Q: The target is a Bacteroidota protein containing a translation elongation factor EFTu/EF1A C-terminal domain.

Target sequence: MEKLFKIKAEIKVDEKSVRTWPIKNGYRPGFNFINESQTSGSIKLLEKDSLKPGDLGRVEISFVSDALLGKIDFGTEFKFYEGRNEIGKGKVLQILGWLEHCNL

Starting antibody Fv: VH: QVQLQQSGAELVRPGTSVKISCKASGYTILIDDIGWVKQRPGHGLEWIGDIYHGSGEANYNEKFKGKATLTADTSSSTAYMQLSSLTSEDSAVYFCATEGEAGEYWGQGTTLTVSS VL: DIQMTQSSSSFSVSLGDRTTITCKASEDIKKAIAWFQQKPGNAPRLLISGADKLSTGVPSRFSGSGSGKDYTLSITSLQTEDVATYYCQQLYSDTSTFGGGTKLEIK

Folding the sequences together gives this model.
């Protein structure tokens, strides 16, 4: 058993994103929340099967660290990246919490 | 720059399995997708599936479920595709490709010949 | 699955000419299409993504256009190095599919 910090968010993939391949479950970009260090997190799509440049979608994001706990909230904006390339931006819809997750 | 190096050509008998590797060099691909494509003469290009190298999450073309198994080893920056229960229809060139911060790159291809 | 149809399997074209290669999807793919060039013995090379975004290092004589189900790859001022097979790929659905390819030959 390990814990994950989970949030729900809405993200938009930049129309001019350099990314060609659609975003699918398990995508793990770097996230930059205002005034925080970039943090890796895993995306789970909640409504669509994939997200392409220009798409808007609701996601669950899981972080392996509690570094963001208490530092972000509903309405917090963020950007997400592949290296230095901004792929898109988003907004926190819900803090789900620091939750136990079974890794089998 | 970035390079995807695939394992060498294979000549195998029907009913066996083979594992093709795709090693990335020139940068870390922890957040990149690794896609796999089959090419046979007369059949063009077929997408087999992809895997997120960092998470290990794989997505498959339904046609290849049960035939192909995608895995990744983050410590060696290497993705793998295992093909099982080989038949002559599996004879093809197999490519890996990645899309990430440095752009899109393709491996050189691995020729698989399944011969009785 | 979304079928991608390239209506011509081959073209013979003169050097310096303009040519177009078309690809038709069985349903609207919202510009989620890529174009590739492949020469014998080589891996495919990405030319165009997102219907009209030129990939880095690809000559500006290549361009892409289209929307909905209908997409084109255009090559102006054809050069000898452009002799190859060209594929489209839809990236809209969970199962990506390729067109059958269009081989360009010099007259």
């Amino acid at each position: 058993m390990e814990k994950l910090f989970k949030i729900k968010a809405e993200i938009k993939v930049d129309e001019k994103s350099v990314r060609t391949w659609p975003i699918k479950n398990g995508y793990r970009p770097g996230f930059n929340f205002i005034n925080e260090s970039q943090t890796s997190g895993s995306i789970k799509l909640l409504e669509k099967d994939s997200l392409k440049p220009g798409d808007l979608g609701r996601v669950e994001i899981s972080f392996v660290s509690d570094a963001l706990l208490g530092k972000i909230d509903f309405g917090t904006e963020f950007k997400f990246y592949e290296g230095r390339n901004e792929i898109g931006k988003g907004k926190v819809l819900q803090i789900l919490g620091w939750l136990e997750h079974c890794n089998l | 720059q970035v390079q995807l190096q695939q394992s060498g050509a294979e000549l195998v008998r029907p009913g066996t399995s083979v594992k093709i590797s795709c090693k990335a060099s020139g940068y870390t691909i922890l957040i990149d997708d690794i896609g796999w494509v089959k090419q046979r003469p007369g059949h063009g290009l077929e997408w087999i599936g992809d895997i997120y190298h960092g998470s290990g999450e794989a997505n498959y073309n339904e046609k290849f479920k049960g035939k192909a198994t995608l895995t990744a080893d983050t410590s060696s920056s290497t993705a793998y595709m295992q093909l099982s229960s080989l038949t002559s229809e599996d004879s093809a060139v197999y490519f890996c490709a990645t899309e990430g911060e440095a752009g899109e790159y393709w491996g050189q291809g691995t020729t698989l010949t399944v011969s009785s | 699955d979304i079928q991608m149809t390239q209506s011509s399997s081959s073209f013979s074209v003169s050097l310096g000419d303009r040519t177009t290669i078309t690809c038709k999807a069985s349903e609207d793919i919202k510009k989620a299409i890529a174009w590739f060039q492949q020469k014998p013995g080589n891996a495919p090379r990405l030319l165009i993504s997102g219907a009209d975004k030129l990939s880095t290092g690809v000559p500006s004589r290549f361009s892409g256009s289209g929307s909905g189900k209908d997409y084109t790859l255009s090559i102006t001022s054809l050069q000898t190095e452009d002799v190859a097979t060209y594929y489209c790929q839809q990236l809209y659905s969970d199962t990506s599919t390729f067109g059958g390819g269009t081989k360009l030959e010099i007259k």

A: All structures here are computer models, and their effects on binding are predicted rather than measured.

Q: Numbering each chain sequentially, is heavy Asp33 to Gly affinity-enhancing, affinity-reducing or neutral?

A: Affinity-reducing, by prediction. In CDR-H1, Asp33 forms a salt bridge with target Arg19 and lies against target Trp21. Glycine has no side chain for either job, which probably explains why the variant finds no reliable pose. Asp33 stays.

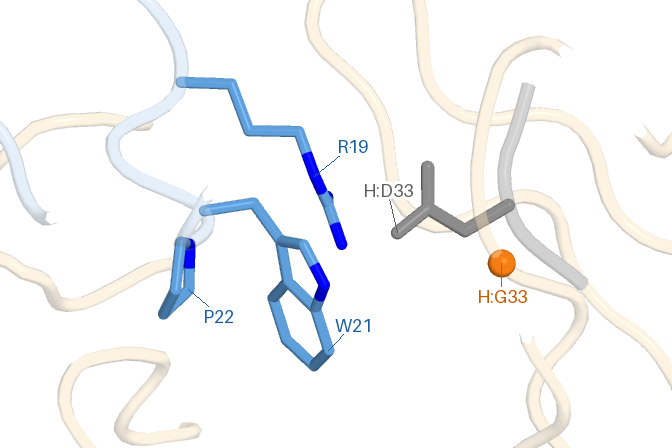
Heavy Asp33 to Gly near target Arg19, Trp21 and Pro22, with the old side chain gray, the new orange and target residues blue. These views use one predicted model apiece and draw its polar contacts as dashes; some don't hold up in repeat predictions, and the text doesn't count them.

Q: Is it true that heavy Ile31 to Val with heavy Ala102 to Gly would leave binding unaffected?

A: No, predicted binding rises, and this variant becomes the parent sequence. The shorter Val31 gives up isoleucine's contact with target Glu82, while Gly102 in CDR-H3 grazes target Val18, where alanine had no steady partner. These small changes do not explain the gain, and neither swap can take sole credit.

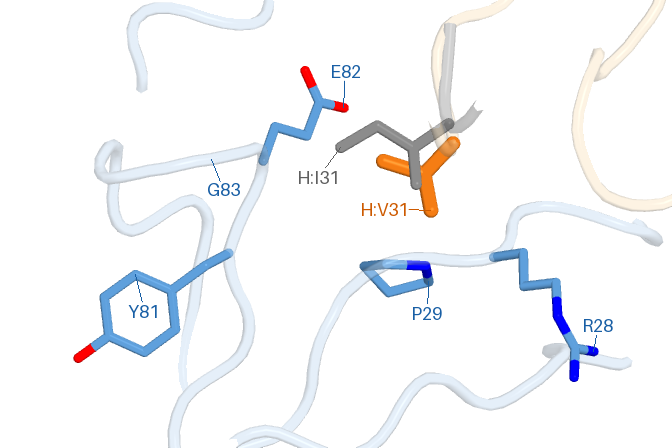
Heavy Ile31 to Val near target Arg28, Pro29 and Glu82.

Q: Could heavy Tyr52 to Arg with heavy Glu99 to Leu weaken the interaction?

A: Yes, it is expected to weaken it greatly, leaving no dependable pose. Tyr52 in CDR-H2 rests on target Lys24, Gly26 and Tyr27 and hydrogen-bonds to that loop's backbone. Glu99 in CDR-H3 lies along target Arg19 to Trp21, hydrogen-bonding to Thr20 and the backbone. Leucine's side chain cannot make such bonds, a plausible cost, though the swaps are not separated. Both are dropped.

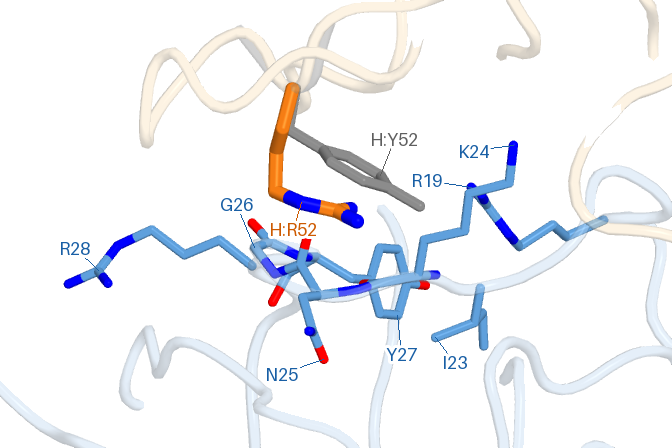
Heavy Tyr52 to Arg, laid onto the parent's pose, near target Arg19 and Ile23 to Arg28.

Q: Does heavy Ser55 to Asn disrupt association with the target?

A: Yes, severely in the prediction, with no convincing placement. Ser55 in CDR-H2 sits against target Gly26 and hydrogen-bonds to its backbone. Asparagine can also form hydrogen bonds, but may be too large for so close an approach. Serine stays.

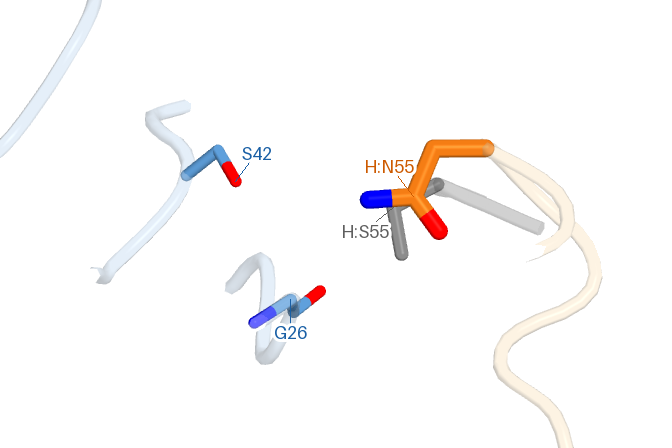
Heavy Ser55 to Asn, laid onto the parent's pose, near target Gly26 and Ser42.

Q: Does heavy Ser55 to Glu with heavy Glu104 to Tyr make the binder stick better?

A: No, predicted binding is much worse and the pose is uncertain. Glutamate again puts a larger group beside target Gly26, while tyrosine replaces a CDR-H3 carboxylate that touches and hydrogen-bonds to target Trp21. Either could be responsible, and neither is kept.

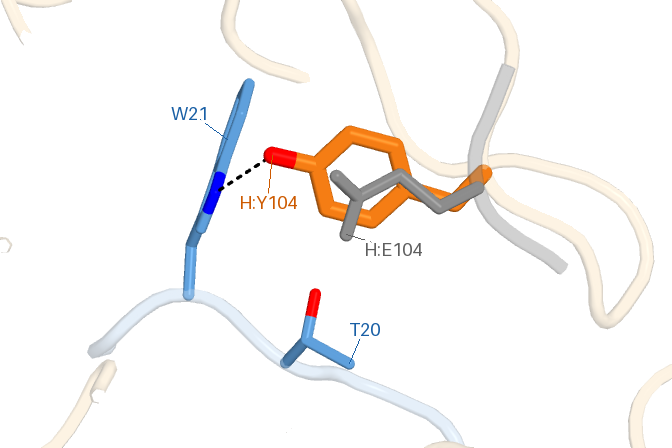
Heavy Glu104 to Tyr near target Thr20 and Trp21.

Q: Imagine a version differing from the parent sequence only by light Ala32 to Phe. How would its affinity compare?

A: Its predicted affinity is higher, and the swap is kept. Alanine in CDR-L1 hardly reaches target Lys52, whereas phenylalanine packs against it. A ring suits lysine's long hydrocarbon stem, and this apparently outweighs a lost hydrogen bond from light Lys53 to the backbone of target Glu15.

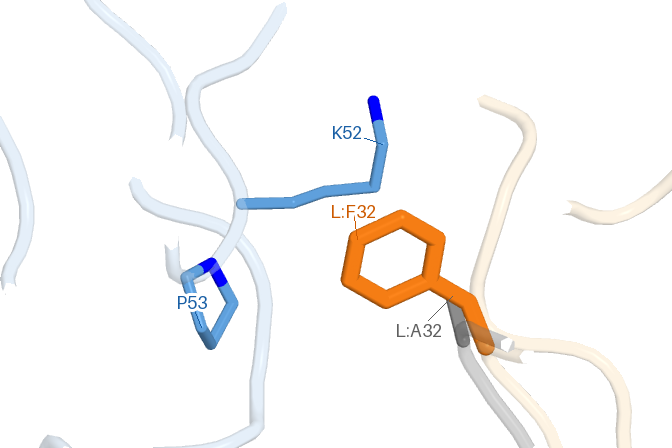
Light Ala32 to Phe near target Lys52 and Pro53.

Q: How would you classify heavy Gly35 to Ile with heavy Glu57 to Thr?

A: Affinity-reducing in the model, so both are discarded. Ile35 presses on target Trp21, which glycine only brushed, and light Leu91 gains contact there too. But Thr57 keeps only target Gly26, where glutamate also reached Asn25. Heavy Asp33, heavy Ser55 and light Asp94 lose packing with target Trp21, Gly26 and Asp49, respectively. The new contacts seem to come at the expense of the wider fit.

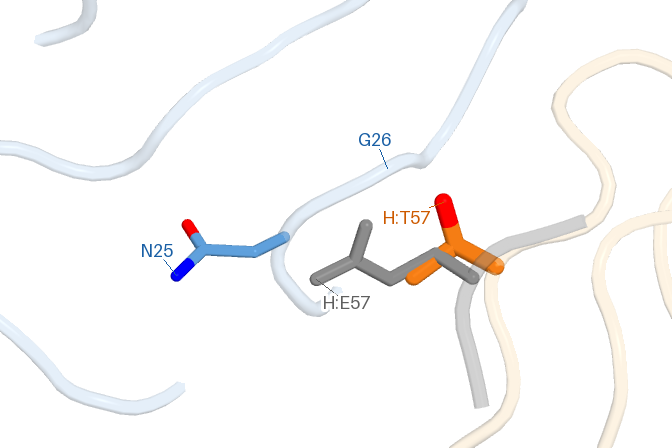
Heavy Glu57 to Thr near target Asn25 and Gly26.

Q: Would heavy Gly35 to Phe with heavy Tyr52 to Arg leave binding unaffected?

A: No, computed binding drops sharply, with no trustworthy pose. Tyr52 here hydrogen-bonds to target Arg19 and the Lys24 backbone while covering Lys24 to Tyr27. Arginine removes that ring, and Phe35 may crowd target Trp21. The blame cannot be divided, and the parent sequence stands.

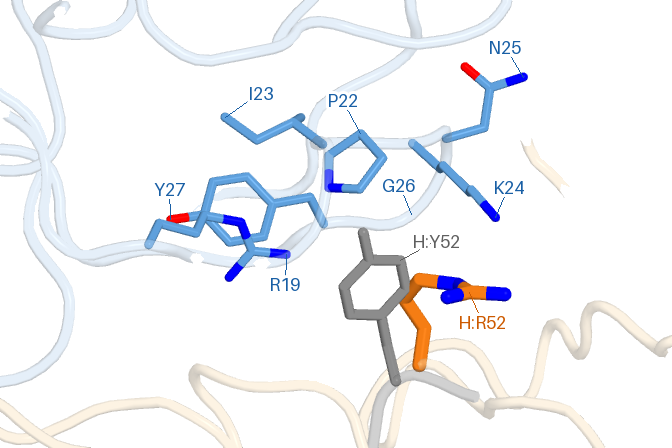
Heavy Tyr52 to Arg near target Arg19 and Pro22 to Tyr27.

Q: Could heavy Tyr52 to Asn weaken the interaction?

A: Yes, the model suggests it does. Asparagine touches only target Gly26, bonding to its backbone, and may be too short to span the loop. Heavy Ile29 and Val31 gain contacts with target Arg28, and Val31 with Glu82, but heavy Asp33 loses its salt bridge and packing, and heavy Ser55 its hydrogen bond. Tyrosine stays.

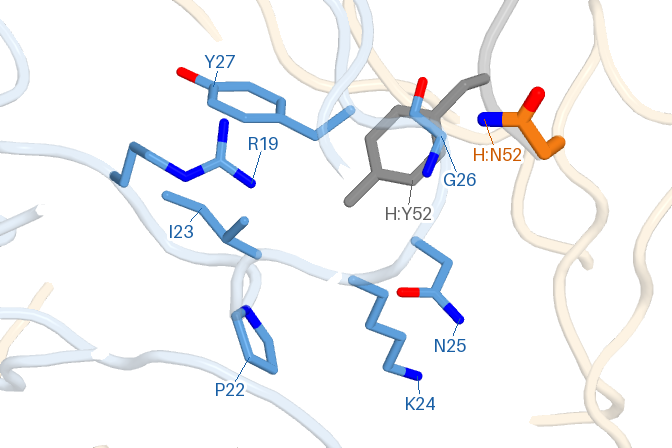
Heavy Tyr52 to Asn near target Arg19 and Pro22 to Tyr27.

Q: Does heavy Glu101 to Gln disrupt association?

A: Yes, the predicted loss is large, so Glu101 remains. This CDR-H3 glutamate only skims target Asn85. Glutamine skims Glu82 and Gly83 as well, and light Phe32 gains contact with target Pro53. The charge may matter, but these contacts do not account for the drop.

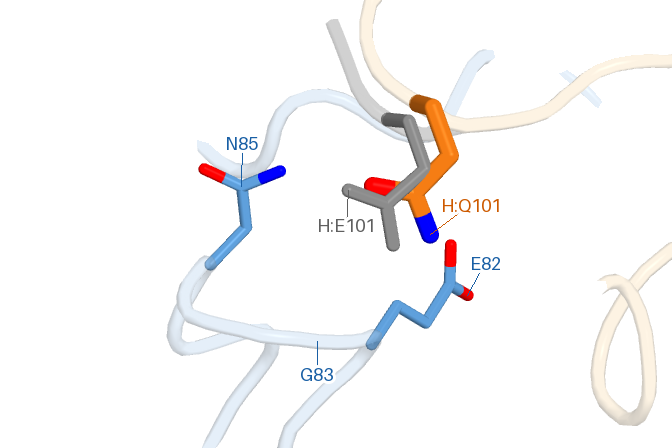
Heavy Glu101 to Gln near target Glu82, Gly83 and Asn85.

Q: Does heavy Asp32 to Asn make the binder stick better?

A: Yes, modelled binding improves, and Asn32 joins the parent sequence. Aspartate lightly touches target Tyr27 and Arg28, while asparagine lightly touches Glu82. In the starting model Asp32 lay near that like charge, so neutralizing it may ease repulsion. Heavy Val31 now packs against target Glu82, and heavy Glu57 gains a hydrogen bond to the target's Gly26 backbone.

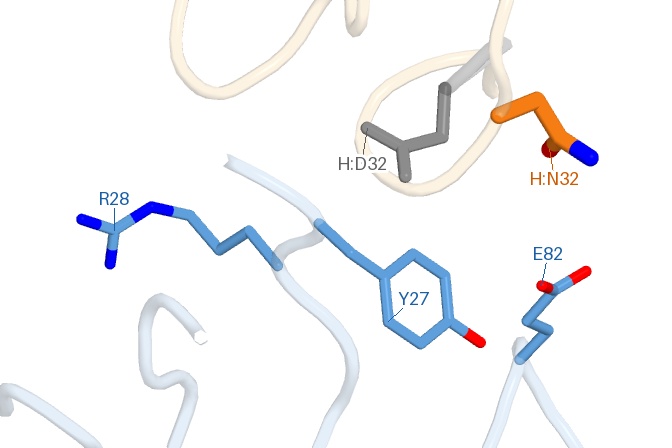
Heavy Asp32 to Asn near target Tyr27, Arg28 and Glu82.

Q: Imagine adding only heavy Leu30 to Thr and light Lys53 to Arg. How would affinity compare?

A: Predicted affinity is comparable, and neither is adopted. Heavy position 30 has no steady target contact either way. In CDR-L2, Arg53 trades lysine's faint contact with target Glu15 for a hydrogen bond to the Ser17 backbone, but heavy Glu57 loses its bond to target Gly26. These changes may cancel.

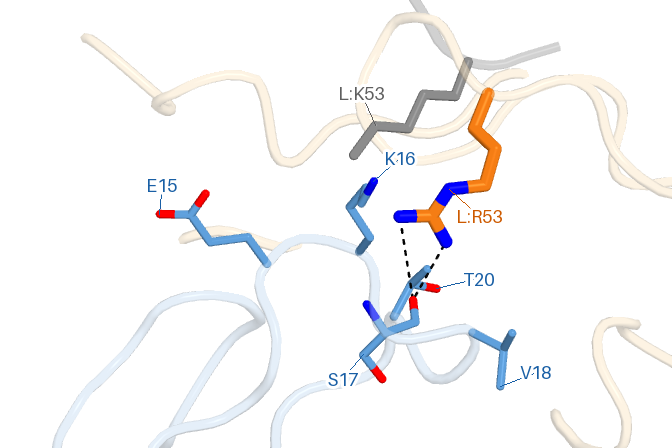
Light Lys53 to Arg near target Glu15 to Val18 and Thr20.

Q: Is heavy Gly100 to Leu affinity-enhancing, affinity-reducing or neutral?

A: Affinity-enhancing, by prediction, and it is carried forward. Neither residue makes lasting contact with the target, so contacts offer no explanation. Leucine allows fewer backbone shapes than glycine and might steady CDR-H3 beside heavy Glu99.

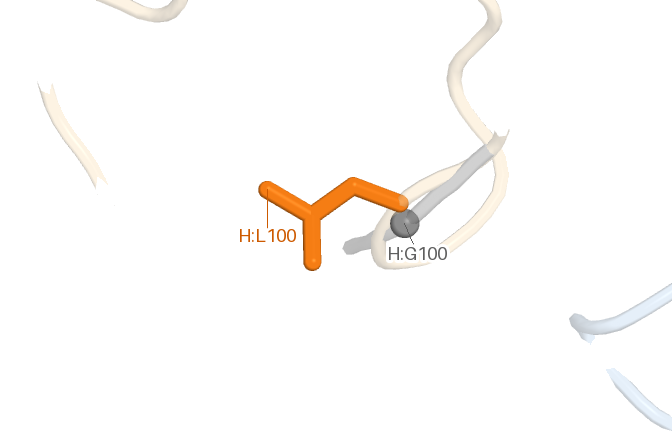
Heavy Gly100 to Leu, with no target residue close enough to draw.

Q: Is it true that heavy Tyr52 to Arg alone would leave binding unaffected?

A: Yes, essentially unaffected in the model, so tyrosine stays. Arginine still lies against target Lys24 and Gly26, loses Tyr27, and bonds to the backbone of Asn25 instead of Lys24. Heavy Glu57 loses its hydrogen bond, and heavy Ala97 its contact with target Trp21. Arginine's length and flat tip seem to cover the loop better than asparagine can. The earlier arginine variants may therefore have suffered from their companion swaps, though the parent sequence has changed since.

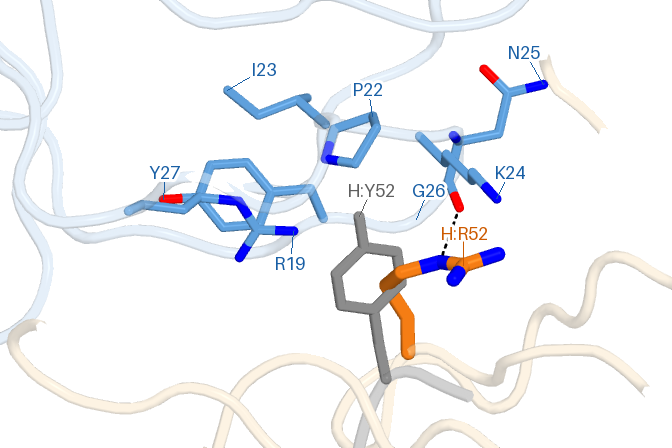
Heavy Tyr52 to Arg near target Arg19 and Pro22 to Tyr27.

Q: Could heavy Leu30 to Thr with light Ser55 to Ala weaken the interaction?

A: Unlikely; predicted binding stays similar. Neither position engages the target steadily before or after, which fits the lack of effect. The parent sequence is unchanged.

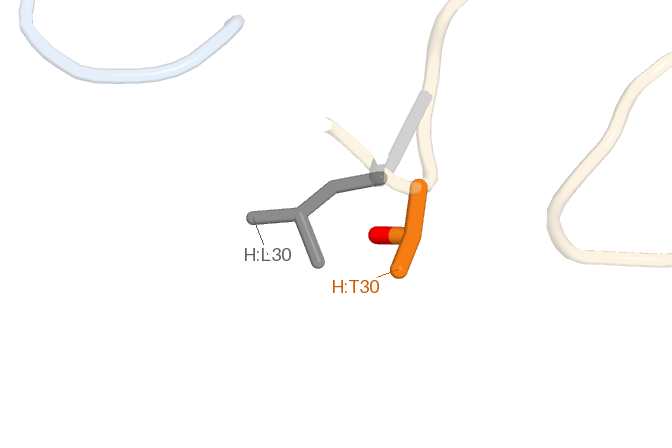
Heavy Leu30 to Thr, with no target residue close enough to draw.

Q: Which design comes out best overall?

A: The one carrying heavy Ile31 to Val, Asp32 to Asn, Gly100 to Leu and Ala102 to Gly, plus light Ala32 to Phe. It is predicted to bind far better than the start, with moderate confidence in the interface.

Its sequence: VH: QVQLQQSGAELVRPGTSVKISCKASGYTILVNDIGWVKQRPGHGLEWIGDIYHGSGEANYNEKFKGKATLTADTSSSTAYMQLSSLTSEDSAVYFCATELEGGEYWGQGTTLTVSS VL: DIQMTQSSSSFSVSLGDRTTITCKASEDIKKFIAWFQQKPGNAPRLLISGADKLSTGVPSRFSGSGSGKDYTLSITSLQTEDVATYYCQQLYSDTSTFGGGTKLEIK

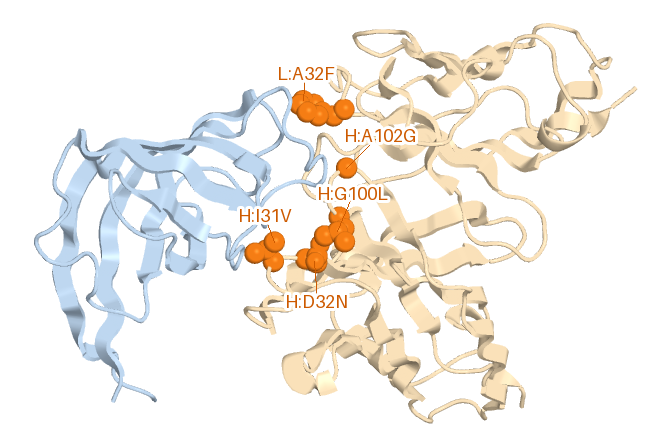
The final complex, with the target pale blue, the binder pale orange and side chains that differ from the start as orange spheres.

Q: What does this target want from a binder?

A: The predictions favor a mostly polar grip on the target loop from Arg19 to Tyr27. Acidic heavy Asp33 and Asp50 pair with target Arg19 and Lys24, while heavy Glu99 and Glu104 hydrogen-bond around target Thr20 and Trp21. The stretch around target Gly26 suits a long, flat-ended residue at heavy 52 and a small serine at heavy 55, with heavy Glu57 alongside.

At the edges, the models favor an aromatic at light 32 against target Lys52 and Pro53, and a neutral heavy 32 near target Glu82. They also prefer leucine at heavy 100 and glutamate at heavy 101, for reasons the contacts leave open.

They argue against stripping the side chain from heavy 33, shortening heavy 52 to asparagine or enlarging heavy 55. Bulk at heavy 35 and replacements of heavy Glu99 or Glu104 also look risky, although these appear only in paired swaps.